# Design review of a minibinder against a But2 domain protein

The target is a Ubiquitin 3 binding protein But2 C-terminal domain-containing protein from Didymosphaeriaceae, and the sequence here may be one domain of it. Its site spans several strands and neighbouring loops, mixing aromatic, small polar and charged side chains.

Target sequence: MYLPTFLILGLSATVSALPPTSRRACTSYRTVSDPGFYASASLPSADFPDDPPYFENQILEFQPSFTSTSTCTLFGNFERGFPVRVDGNAAPKLNVYQRHSSTDKKLVGTFAALELDEQGETTDIVSSPIATFKCQEGTVFEFEVALSGAGSWASVAFEEDAESGFSVLAC

Starting binder, 65 residues: MEELIRKFREGTLTKEEAREFLEILLSSLSYEEVLEIYQERKPSPGMSAEAAYHAVRSILREKIA

Predicted structure:
Amino acid sequence: MYLPTFLILGLSATVSALPPTSRRACTSYRTVSDPGFYASASLPSADFPDDPPYFENQILEFQPSFTSTSTCTLFGNFERGFPVRVDGNAAPKLNVYQRHSSTDKKLVGTFAALELDEQGETTDIVSSPIATFKCQEGTVFEFEVALSGAGSWASVAFEEDAESGFSVLAC
Amino acid sequence: MEELIRKFREGTLTKEEAREFLEILLSSLSYEEVLEIYQERKPSPGMSAEAAYHAVRSILREKIA
């Protein structure tokens, strides 16, 4: 009873009917901001209850080229062995906001904590979609360390390069 | 004071030395001095001086707690 297997193999031609690559042509854009990335947060604890919460958020701007039908996706892309500085017990997760203004922002996604070896280098390749949005001129994202629990503190820092960092893929 | 800064950079502060350094931090160090101290321990691109101050403060509090 495997005559359908032949038919399935014969249907491989339907894969060949996919549209030309022009619709799938995508371009990746690095931030136009300073490549130095830094974010940190701390929360008050029972031992230090008078400490206000502190957030140092990283803001990155992107200037993709696009058409009226384009869709943009924010990615975190990191090569294996990429150096990352962290303070605290582990790399933090990041909340990611899209900004309209200094006071108007919306949470659009999260970026999972980078896994680092004992030398502070990424243990594997990362290519993670964070948010999909309608492409526009001057797209601005704000990155915030996500903490849970009182007394939590974490930071993450790195120098973005051509292959590692946050990027916008315009398709 | 220089000894405490050196131990902070090396990560060798004791709990009591961290308390002493925290008092100095809160009373005597500018944001720019703290940025220099922190950057010698962990060079961190993109870090503001205020962020460095809070990073050192957080490190010391973890040690004290």

All structures and binding changes here are predicted by computation, and none is measured.

The starting binder meets the site through helix 3, helix 4 and the loop between them. Each step makes substitutions in the running best. Target residues are always labelled as such, and all others belong to the binder.

1. P43W, P45N and R61Y come together. In the loop, P43 grazes target R85 and P45 rests on target F158 and E159, while R61 in helix 4 lies against target F48 and forms a salt bridge with target D51. The predicted interaction loses strength against the starting design, which stays the running best. The variant cannot be placed with confidence. Losing the rigid prolines or the salt bridge could each be responsible.

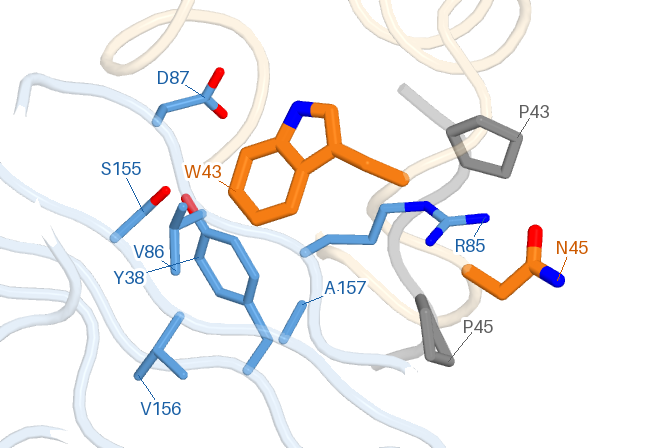
P45N and P43W are laid onto the earlier pose near target Y38, R85 and A157, with old side chains gray, new ones orange and target residues blue. The close-ups each come from a single predicted structure, whose polar contacts are dashed; the text follows the consensus of the predictions, so the two can differ.

2. G46F changes a loop glycine that brushes target G36 and Y38, and S58I changes a helix 4 serine lying on target W153. Predicted binding roughly holds, and neither substitution is kept. F46 reaches target Y38 and A157, and I58 meets target G151 and W153. The binder shifts, gaining hydrogen bonds from R57 and E62 but losing the packing of P45, so gains and losses may cancel.

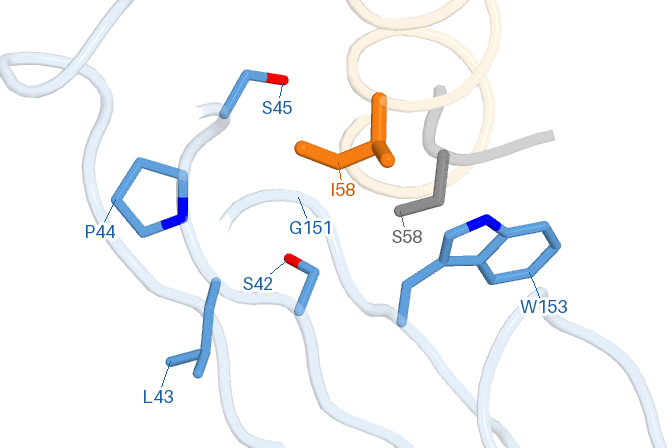
S58I is shown with target S42, G151 and W153.

3. R57V replaces a helix 4 arginine that forms a salt bridge with target D51. The variant is expected to lose affinity for the target and is dropped. No reliable pose emerges. A short, uncharged side chain probably cannot reach this acidic target loop as arginine does.

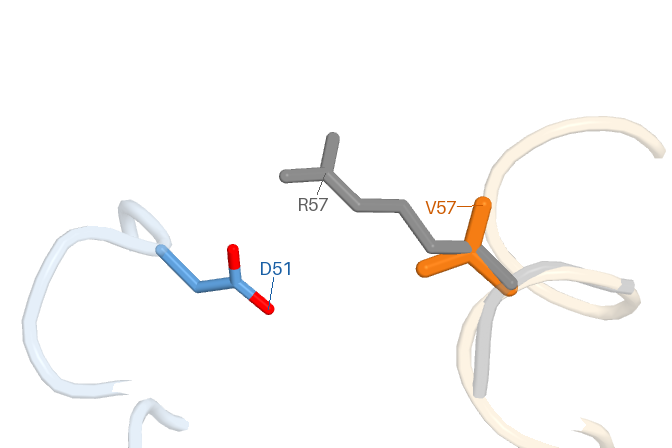
R57V is laid onto the earlier pose beside target D51.

4. R41Y alters a helix 3 residue with no consistent target contact, and S58N alters the serine on target W153. The modelled interaction gains strength over the running best, and both substitutions carry forward. Y41 only skims target D87, and N58 stays against target W153. These contacts do not explain the gain, and neither substitution can be credited alone.

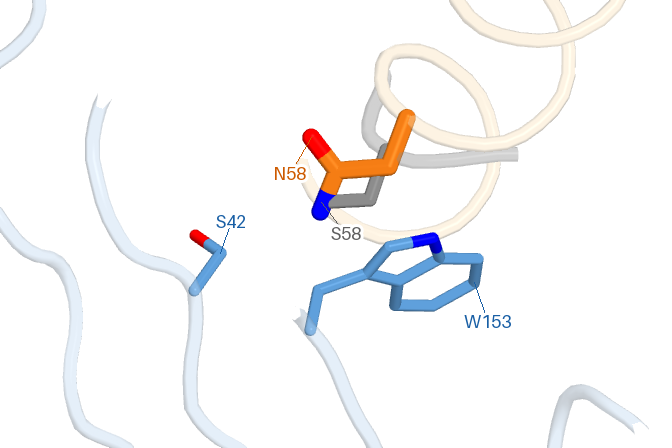
S58N is shown with target S42 and W153.

5. E50W replaces the helix 4 glutamate that leans on target Y54. Predicted binding worsens, so E50 stays. The variant's placement is uncertain. Although an aromatic neighbour might seem to invite stacking, the bulky indole may fit here less easily than a flexible, charged chain.

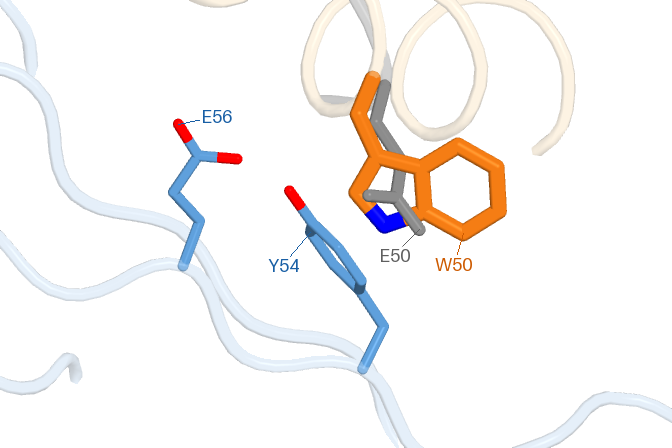
E50W is shown with target Y54 and E56.

6. P43D changes the loop proline at the edge of target R85, and E50H puts a smaller ring at the position facing target Y54. The variant is predicted to lose affinity and is set aside. Without a dependable pose, there is no evidence that D43 pairs with target R85. The result fits a dislike of rings at position 50, though a loosened loop could equally account for it.

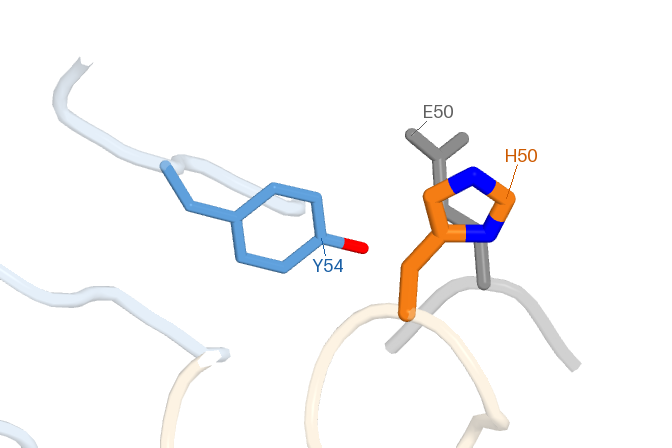
E50H is shown beside target Y54.

7. K42F, M47F and N58S are combined. In the loop, K42 forms a salt bridge with target D87 and a hydrogen bond to the backbone of target V86, and M47 lies on target Y38. N58 sits against target W153. The computed interaction loses a great deal of strength, and the running best stands. The variant has no trustworthy pose. Lost lysine bonds, crowding at position 47 and the partial reversal of step 4 are all possible causes.

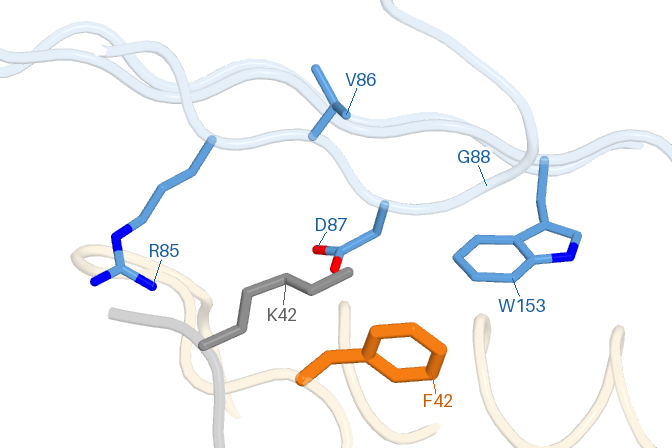
K42F is shown with target R85, V86 and D87.

8. K42F now comes with P45K, replacing the lysine bonded to target V86 and D87 and the proline resting on target A157, F158 and E159. Modelled binding worsens, and both are discarded. F42 settles against target Y38, R85 and A157, while K45 makes only glancing contact with target D34 and E159. The new aromatic packing apparently fails to repay the lost polar bonds and proline contacts.

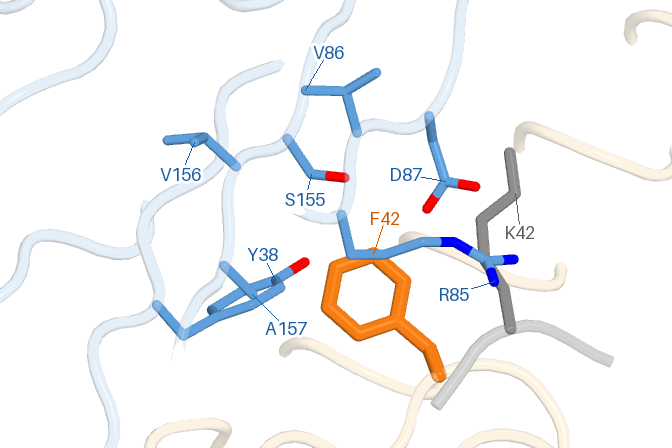
K42F is shown with target Y38, R85, D87 and A157.

9. S44I replaces a loop serine in light contact with target Y38, R85 and A157. The variant is expected to lose affinity, so S44 remains. Its binding geometry is unresolved. A lightly contacting residue is not necessarily free to change, and this loop may need a small or polar side chain to sit properly.

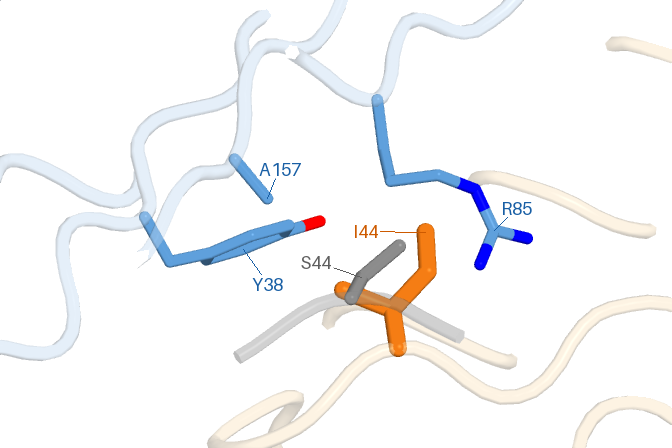
S44I is shown with target Y38, R85 and A157.

10. A55Y and R61K both fall in helix 4, where A55 sits against target W153 and R61 engages target F48 and D51. The predicted interaction is far weaker than that of the running best, and neither is kept. No pose is convincing. Tyrosine may be too large for the space beside the tryptophan, and lysine keeps the charge but lacks arginine's reach and flat end group. The two effects cannot be separated.

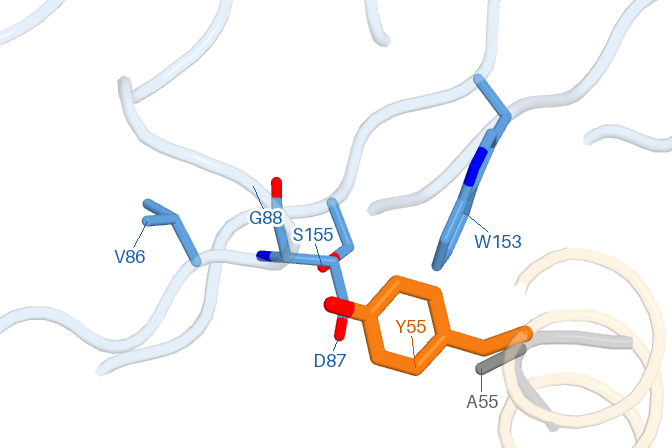
A55Y is laid onto the earlier pose near target D87, G88 and W153.

11. A51Y enlarges a helix 4 alanine that touches target Y38 and E56 and makes a backbone hydrogen bond to target Y54. Predicted binding improves, and the variant becomes the running best. Y51 lies across target S40, A41, Y54, D87, W153, A154 and S155, with hydrogen bonds to target D87 and the backbone of target A154. The binder shifts, so that its own Y38 bonds to target W153 and S44 to the backbone of target V86. K42 gives up its bond to that backbone, and P45 moves from target F158 and E159 to target R85. The small target residues probably leave room for a ring, with polar partners for its hydroxyl close by.

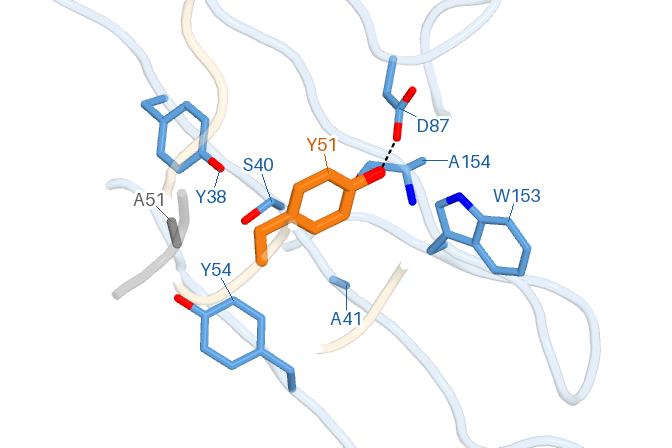
A51Y is shown with target S40, A41, Y54, D87, W153 and A154.

12. N58V replaces an asparagine that now hydrogen bonds to target S42 and the backbone of target L43 while touching target W153. The variant is predicted to gain affinity and carries forward. V58 fits against target G151 and W153, and E62 also reaches target G151. Nonpolar packing beside the tryptophan seems to outweigh the lost hydrogen bonds. R57 also loses its salt bridge to target D51, which suggests that this pair is dispensable in the present pose.

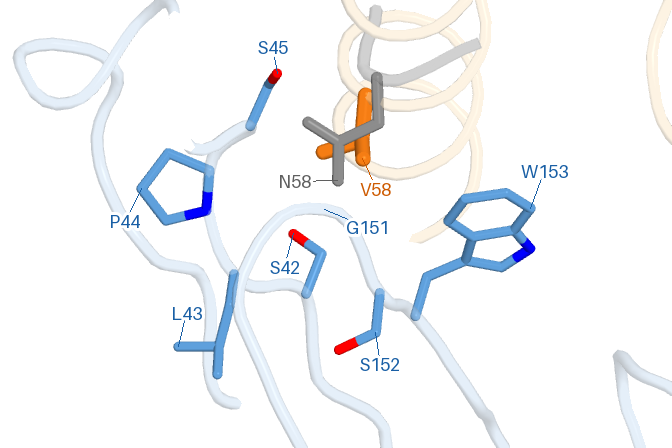
N58V is shown with target S42, L43, G151 and W153.

13. M47I changes the loop methionine, which now rests on target D87. The computed interaction loses much of its strength, and the running best is unchanged. The variant cannot be positioned reliably, so contacts offer no explanation. Branching close to the backbone may disturb the loop in this particular sequence.

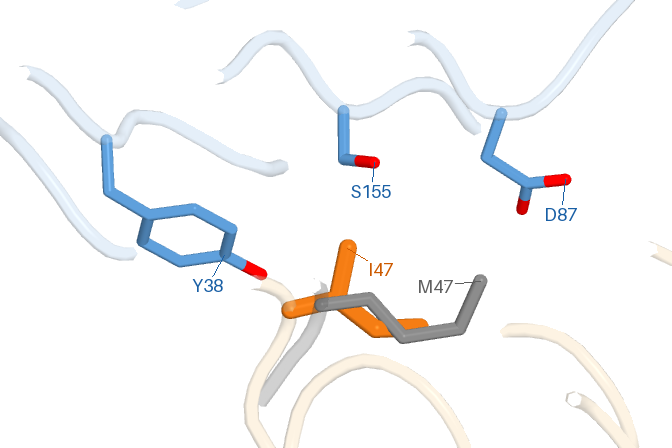
M47I is laid onto the earlier pose near target Y38, D87 and S155.

14. Y51V replaces the tyrosine that spans the strands between target Y54 and W153 and bonds to target D87. Predicted binding worsens sharply, and Y51 stays. No firm pose is found. Valine has neither the ring's reach nor its hydroxyl, so a small hydrophobic group is probably no substitute.

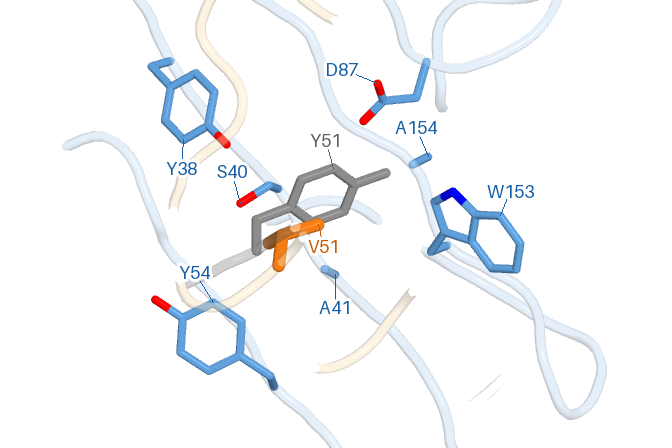
Y51V is shown with target S40, Y54, D87 and W153.

15. Y38F removes the hydroxyl from the helix 3 tyrosine that hydrogen bonds to target D87 and W153, and R57A shortens the arginine now lying on target P52. The variant is expected to lose a large amount of affinity and is dropped. F38 still touches target D87 but makes neither bond, A57 has no lasting contact, and K42 loses its salt bridge to target D87. A disrupted polar network around that aspartate is a plausible cause, although R57A may share the blame.

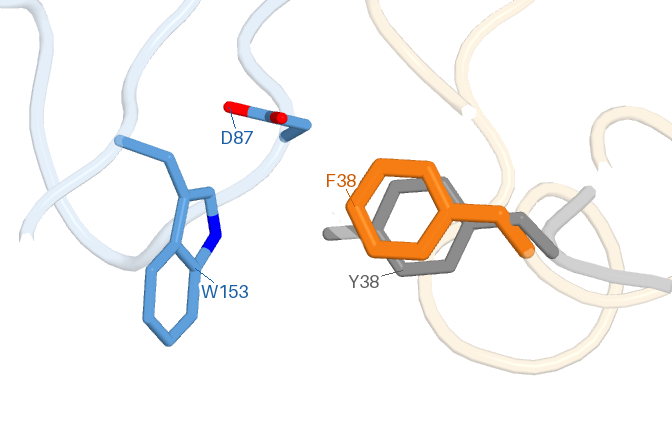
Y38F is shown with target D87 and W153.

16. M47I, E50R and V58N are made together. Beforehand, M47 touches target D87, E50 touches target Y54, and V58 touches target G151 and W153. The modelled interaction gains strength over the running best, and all three carry forward. I47 only brushes target Y38, D87 and S155, R50 stays on target Y54, and N58 recovers its bonds to target S42 and L43. S44 gains a hydrogen bond to target D87, and R57 moves from target P52 to target D51. Since steps 12 and 13 favor valine and methionine when each position changes alone, context appears to matter. Arginine may suit the acidic site better than glutamate, but it shows no salt bridge and is never tested alone.

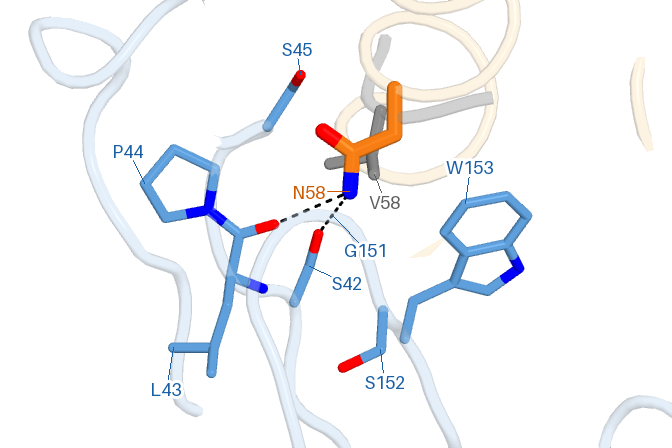
V58N is shown with target S42, L43, G151 and W153.

17. R50E and Y51A restore two starting residues, replacing the arginine on target Y54 and the tyrosine bonded to target D87 and A154. Predicted binding worsens greatly, and neither is kept. E50 still touches target Y54, while A51 returns to target Y38 and E56. The binder shifts, and its Y38 and S44 lose their bonds to target W153 and D87 respectively. Together with step 14, this suggests that Y51 holds the pose, though the charge reversal may contribute.

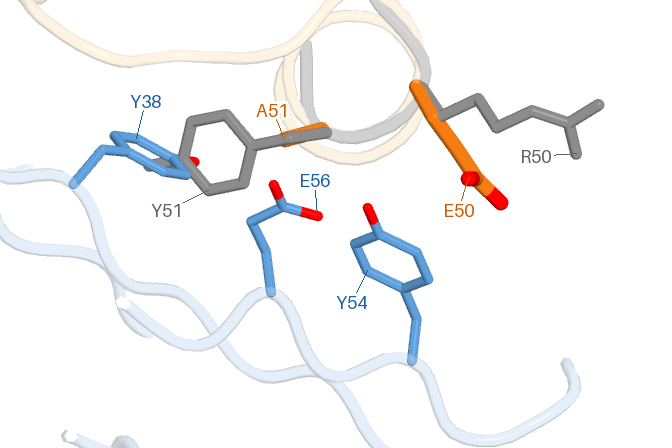
Y51A and R50E are shown near target Y38, Y54 and E56, with the old binder laid onto the new pose.

The best design overall comes from step 16 and carries R41Y, M47I, E50R, A51Y and S58N. It is predicted to bind far better than the start, with a confidently modelled interface.

Final sequence: MEELIRKFREGTLTKEEAREFLEILLSSLSYEEVLEIYQEYKPSPGISARYAYHAVRNILREKIA

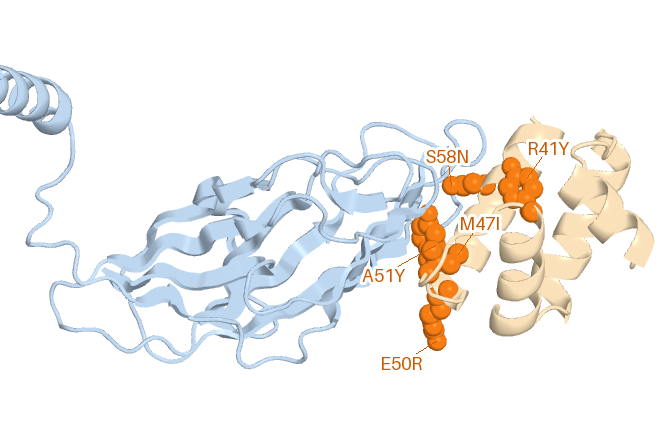
The final complex is shown with the target pale blue, the binder pale orange and the side chains that differ from the start as orange spheres.

The predictions favor, most clearly, a tyrosine at position 51 that covers the target's strands and bonds to target D87 and A154. They also favor polar partners around target D87, supplied by the binder's Y38, K42 and S44. Target W153 is covered by the small A55, by I59 and by position 58, where valine wins the direct comparison but hydrogen-bonding asparagine serves in the best combination. Arginines at positions 57 and 61 suit the loop bearing target F48 and D51, and a flexible, charged side chain at position 50 suits target Y54.

The predictions disfavor small residues at positions 51 and 57, rings at position 50 and isoleucine at position 44. Variants that replace K42 or the loop prolines, enlarge A55 or strip the hydroxyl from binder Y38 also fare poorly, though always alongside other substitutions. Isoleucine at position 47 is supported only in company with R50 and N58.